Student: The target is a RidA family protein. Which part of it are we looking at?

Tutor: A surface of helices and neighbouring loops, with both charged and nonpolar side chains. All structures and binding outcomes here are computational estimates, not measurements.

Student: The target's sequence is: MRQNIGGTSKWESVVGYSRAVRLGQQVFVAGTTATVEGEVVHVGDAAQQTRVILDIIGAALAQAGATLNDVVRTRIYVTDISRWEEVGRVHGEVFGEVRPATSMVQVAALIDPRLLVEIEADAVVPEQR

The starting minibinder, of 92 residues, is: VTLEYDDDGRLSAARLDDAGPGFEGIASRVPNLRPRDPARRYVGANAPQTADKGVSVRAVVDAATQTVTLTLRNYRTDEVRTVRARFRDRAR

The predicted pose of the binder on its target:
Amino acid sequence: MRQNIGGTSKWESVVGYSRAVRLGQQVFVAGTTATVEGEVVHVGDAAQQTRVILDIIGAALAQAGATLNDVVRTRIYVTDISRWEEVGRVHGEVFGEVRPATSMVQVAALIDPRLLVEIEADAVVPEQR
Amino acid sequence: VTLEYDDDGRLSAARLDDAGPGFEGIASRVPNLRPRDPARRYVGANAPQTADKGVSVRAVVDAATQTVTLTLRNYRTDEVRTVRARFRDRAR
């Protein structure tokens, strides 16, 4: 059974994407940025942008019947890899027990130049929860 | 804080109706609090209904102390509030 989880962005219907998709036990959370009600928050602060991102991802997982404990993979896209510790420490605050398979890479740009970090996550929900 | 239990008597959700100064009008329910490994001290979960309002509500369950800790963060003010409740699994 497939379930498309919607978010609040107007671009979901225009671009054709979901906040998250659940297929069976797998949940895929779309690339997420520190955008709240259409506004970038914590401009210039990679750590705080990361906190917002992970909270949004967690909320999307909850709509899919999952939690952050179910996350098995994160992919982290940054605009300045020299600041990796700021992002990584926050990721560790959230995932220190869960320890998903993770990559972090620098990209040339994110959709808004005020965004420093974007993260996508995959989760697997164990059967018989 | 109001705690919800599933049909087997295990903790399943927490609801917060008023988080006090700095968070007035924020009502939240954090679902999916079921621990996956009862030997571990925590299970984290988020309230989905508040993320788009600029407030996060995150719950962590500590099965060893039977405590649910809710942490609220206001992304506009950077204010953080912590609320704690004890739960008691009703066995089964």

What happens with binder swaps D52N and K53F together?

Tutor: Computed binding goes down, so the start remains the running best. Both swaps remove a charge from a loop, but neither design is placed reliably on the target, so contacts can't explain it.

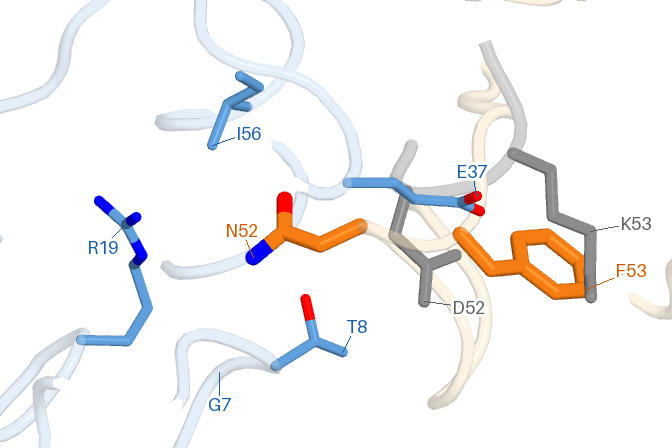
D52N and K53F near target T8, R19, E37 and I56, with old side chains gray, new ones orange and target residues blue. Each close-up shows one of several predicted models, with close polar atoms joined by dashes; the discussion ignores those that don't recur across predictions.

Student: And N46H, in strand 3?

Tutor: Computed binding goes up sharply, making this the running best. Where the asparagine version had no dependable placement, H46 hydrogen-bonds to target D55 and rests against D55, G58 and L68. Its ring probably suits the space over the target's glycine while offering the aspartate a polar partner.

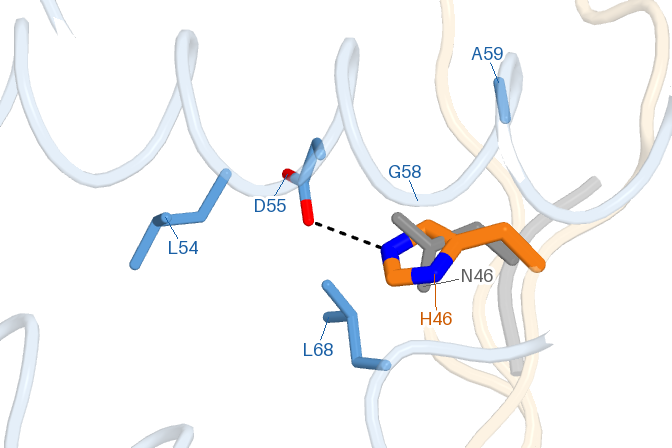
N46H with target L54, D55, G58, A59 and L68.

Student: What about adding A45E and S56A?

Tutor: The pair is predicted to be very damaging and is dropped. Binder A45, in strand 3, lay against target T67, and binder S56, in strand 4, hydrogen-bonded to target D55. Now the binding geometry is uncertain. The new charge, the lost hydroxyl or both could be responsible.

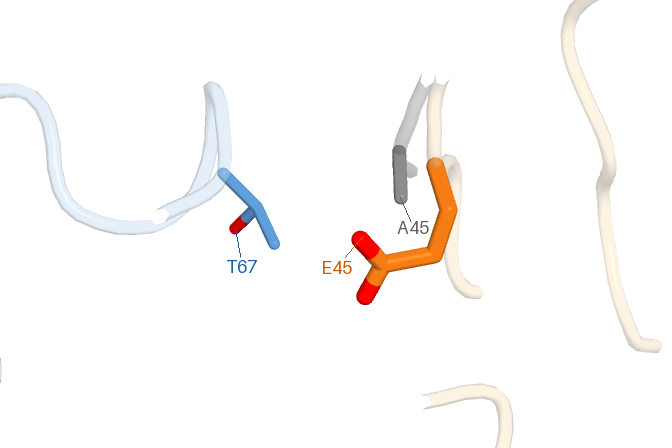
A45E beside target T67.

Student: How does H46A compare with the running best?

Tutor: Computed binding goes down steeply, so H46 stays. Alanine loses the histidine's hydrogen bond and packing, and only grazes target A59 and A62. Contacts from binder R36 to target D70, and from binder Y42 and G44 to target N69, also vanish, suggesting that histidine anchors the whole stretch.

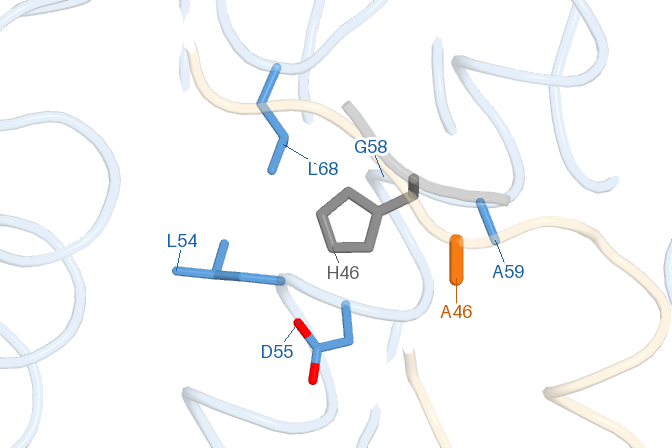
H46A with target D55, G58, A59 and L68.

Student: What does P48E do, in the loop after strand 3?

Tutor: It is predicted to impair binding severely and isn't kept. Proline nestled against target A62 and Q63, with a backbone hydrogen bond to Q63. With glutamate, no convincing arrangement emerges, perhaps because the loop loses its rigidity.

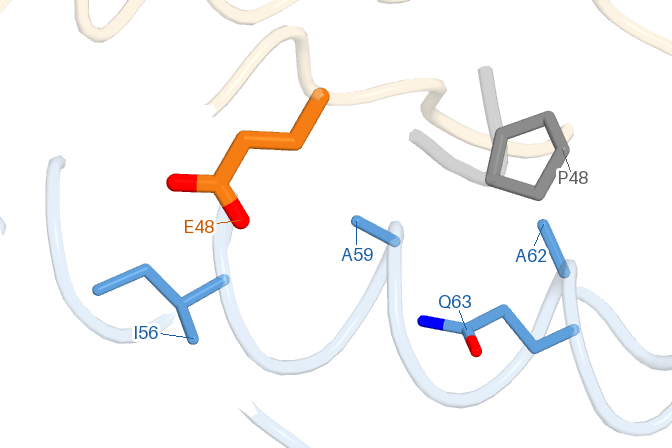
P48E overlaid on the earlier design's pose, with target I56, A59, A62 and Q63.

Student: And R41H with A45T?

Tutor: Computed binding goes down, and neither is carried forward. Binder loop position 41 still brushes target E97, and position 45 still meets target T67. Binder Q49 gains a hydrogen bond to target Q63, and binder D52 a salt bridge to target R19. However, the backbone bonds from binder Y42 and G44 to target N69 disappear, which may outweigh those gains.

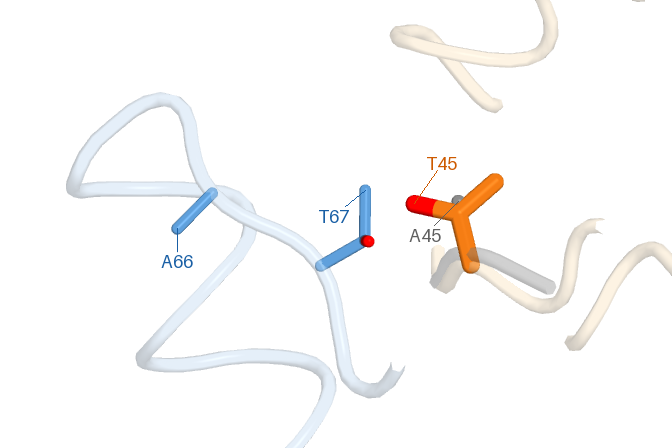
A45T beside target A66 and T67.

Student: What about D78S, in strand 6?

Tutor: It is predicted to be tolerated, without benefit, so D78 stays. Aspartate hydrogen-bonded to target H42, which serine hardly reaches. Binder Y75 also trades a hydrogen bond to target D55 for packing against target I56. The bond to H42 seems dispensable.

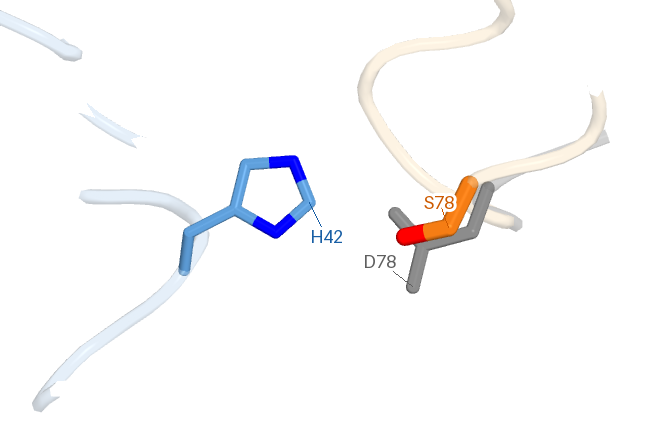
D78S beside target H42.

Student: How does P48V fare?

Tutor: Computed binding goes down a long way, leaving the running best unchanged. Proline's contacts with target A62 and Q63 give way to an unsettled placement. Valine is nonpolar and similar in size, so those properties alone appear insufficient.

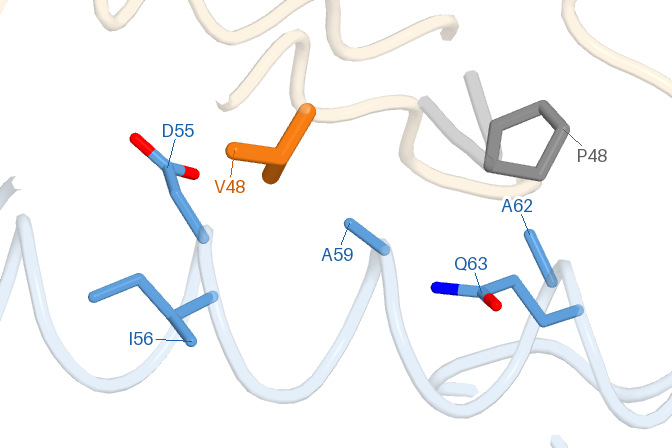
P48V overlaid on the earlier design's pose, with target D55, I56, A59, A62 and Q63.

Student: And the variant combining P48E and K53F?

Tutor: It is predicted to be highly damaging and is set aside. Binder K53 only skimmed target E37, while binder P48 sat against target A62 and Q63. The variant can't be positioned with confidence. P48E does comparable harm alone, so the effect of K53F is unclear.

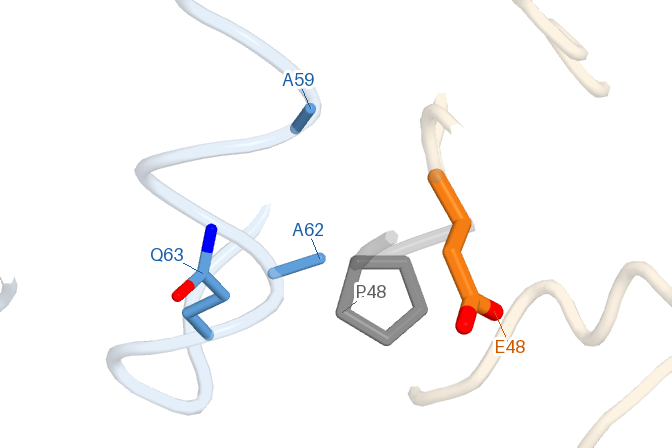
P48E with target A59, A62 and Q63.

Student: What about P48G?

Tutor: This swap is predicted to impair binding greatly, so proline stays. Glycine has no side chain to lay against target A62 and Q63, and the docking becomes uncertain. Since glutamate, valine and glycine all fall short, proline's ring probably shapes the loop as well as touching the helix.

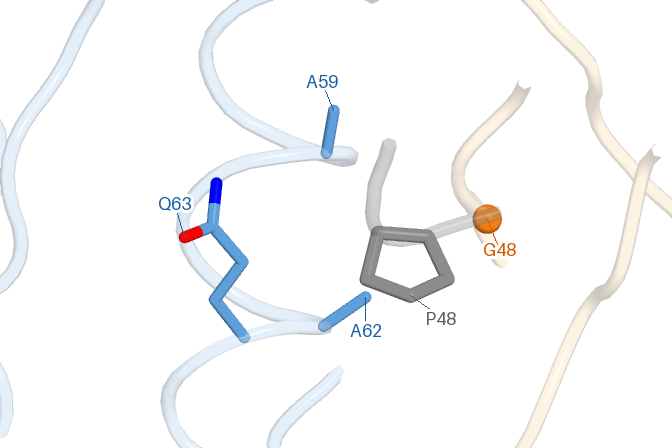
P48G overlaid on the earlier design's pose, with target A59, A62 and Q63.

Student: What happens with R58W, in strand 4?

Tutor: Computed binding goes down, and arginine is retained. It made only glancing contact with target V94, whereas tryptophan presses on target D55, and binder Q49 gains contacts with target Q63. The added contacts don't explain the decline, though a bulky ring may be a poor neighbour for that aspartate.

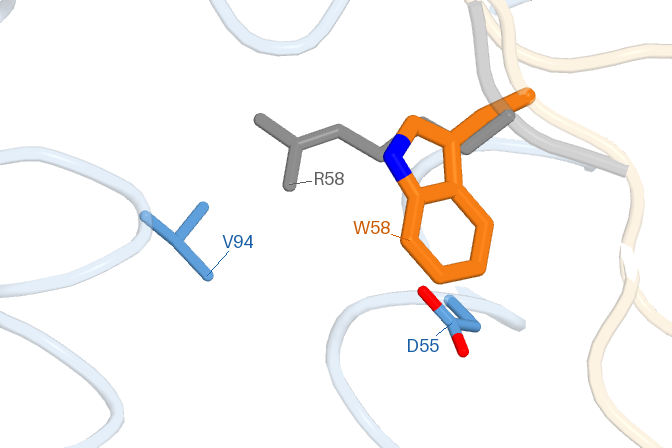
R58W with target D55 and V94.

Student: And Y42T with G44F, both in strand 3?

Tutor: Together they are predicted to improve binding, giving a new running best. Both positions keep their backbone hydrogen bonds to target N69. T42 replaces tyrosine's packing on target E97 with a backbone hydrogen bond. F44 settles against target L68 and V94 and bonds backbone to backbone with L68, while binder R58 gains a salt bridge to target D55. Phenylalanine plausibly covers a nonpolar patch that glycine left bare, but neither swap can be credited alone.

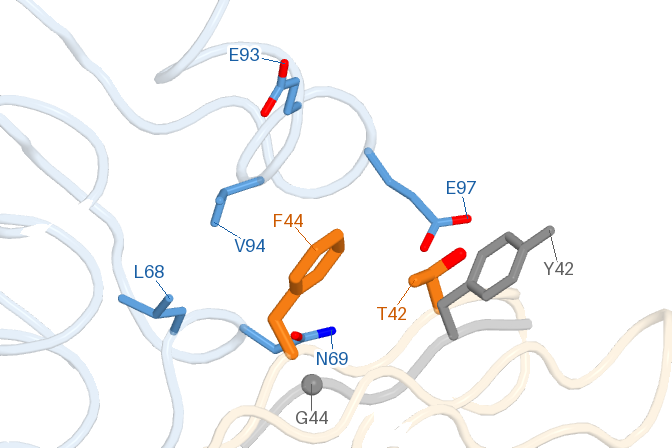
G44F and Y42T with target L68, N69, E93, V94 and E97.

Student: What does R40V do on top of that?

Tutor: It is predicted to be advantageous and joins the running best. This loop's arginine hydrogen-bonded to the backbone of target N69, whereas valine just grazes target N69 and E97. Binder A51 and D52 also lose their packing on target I56 and T8, respectively. The contacts don't account for the gain.

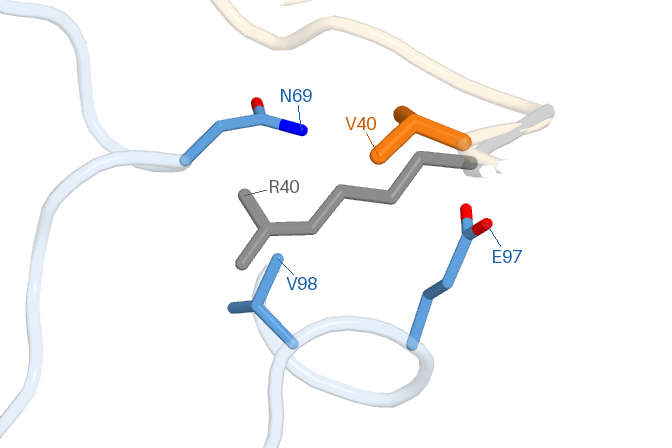
R40V with target N69, E97 and V98.

Student: How about T42S?

Tutor: Computed binding is about level, so T42 stays. Serine keeps the same backbone hydrogen bonds to target N69 and E97, suggesting that threonine's methyl group contributes little.

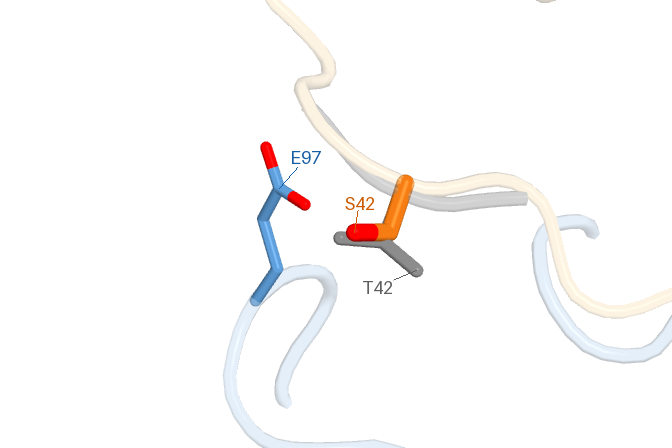
T42S beside target E97.

Student: And R73K, in strand 5?

Tutor: The swap is predicted to be tolerated, but the running best stands. Arginine scarcely met target D55. Lysine forms a salt bridge with it while binder R58 loses its own, so one positive partner seems simply to replace another.

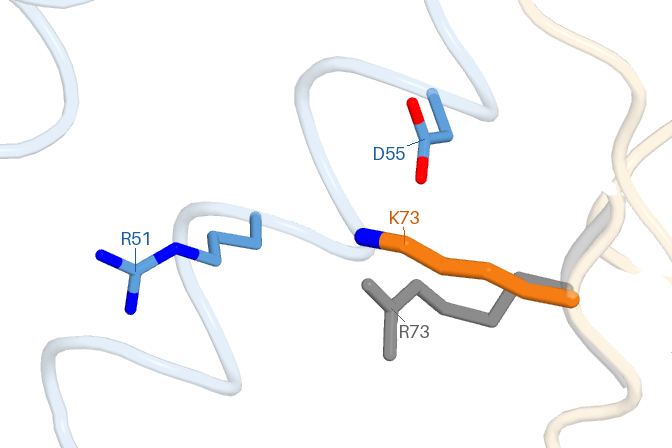
R73K with target R51 and D55.

Student: What about A51L, in a loop?

Tutor: Computed binding hardly moves, and alanine stays. It lightly touched target T8, whereas leucine leans on target V36, and binder G54 gains a backbone hydrogen bond to target E37. These extra contacts apparently add little.

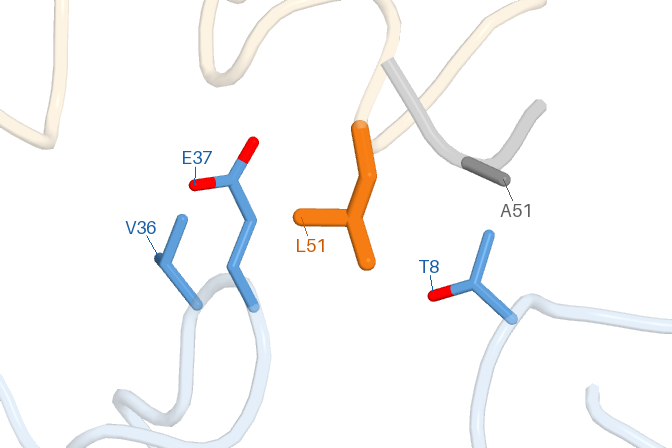
A51L with target T8, V36 and E37, the old binder overlaid on the new pose.

Student: Which design ranks highest overall?

Tutor: The one carrying R40V, Y42T, G44F and N46H. Its computed binding is far above the start's, and its interface is confidently predicted.

Its sequence is: VTLEYDDDGRLSAARLDDAGPGFEGIASRVPNLRPRDPAVRTVFAHAPQTADKGVSVRAVVDAATQTVTLTLRNYRTDEVRTVRARFRDRAR

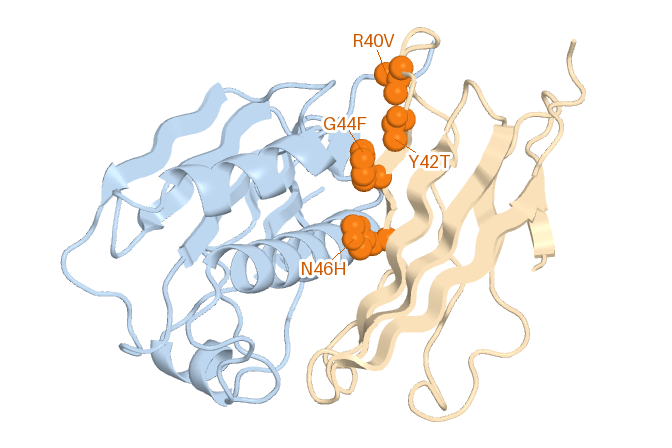
The whole final complex, with the target pale blue, the binder pale orange and side chains that differ from the start as orange spheres.

Student: So what does this target want from a binder?

Tutor: The predictions favor an interface built around strand 3 and the following loop. They prefer histidine at binder position 46, against target D55, G58 and L68, and proline at 48, against target A62 and Q63. Binder F44 covers target L68 and V94 and is favored together with a small hydroxyl-bearing residue at 42, both making backbone bonds to target N69. Valine is preferred to arginine at binder position 40, for unclear reasons.

Target D55 is modelled with polar partners: binder H46, S56 and a positive side chain, either R58 or K73. Farther out, binder R36 and R76 form salt bridges with target D70 and E37, though no variant tests them.

The predictions argue against replacing binder P48, shrinking H46 or putting tryptophan at 58. Keeping binder A45 small and S56 polar also looks prudent, although that evidence comes from paired swaps. Extra contacts alone need not raise computed binding, so the predictions favor preserving the central histidine, proline and backbone bonds before adding more.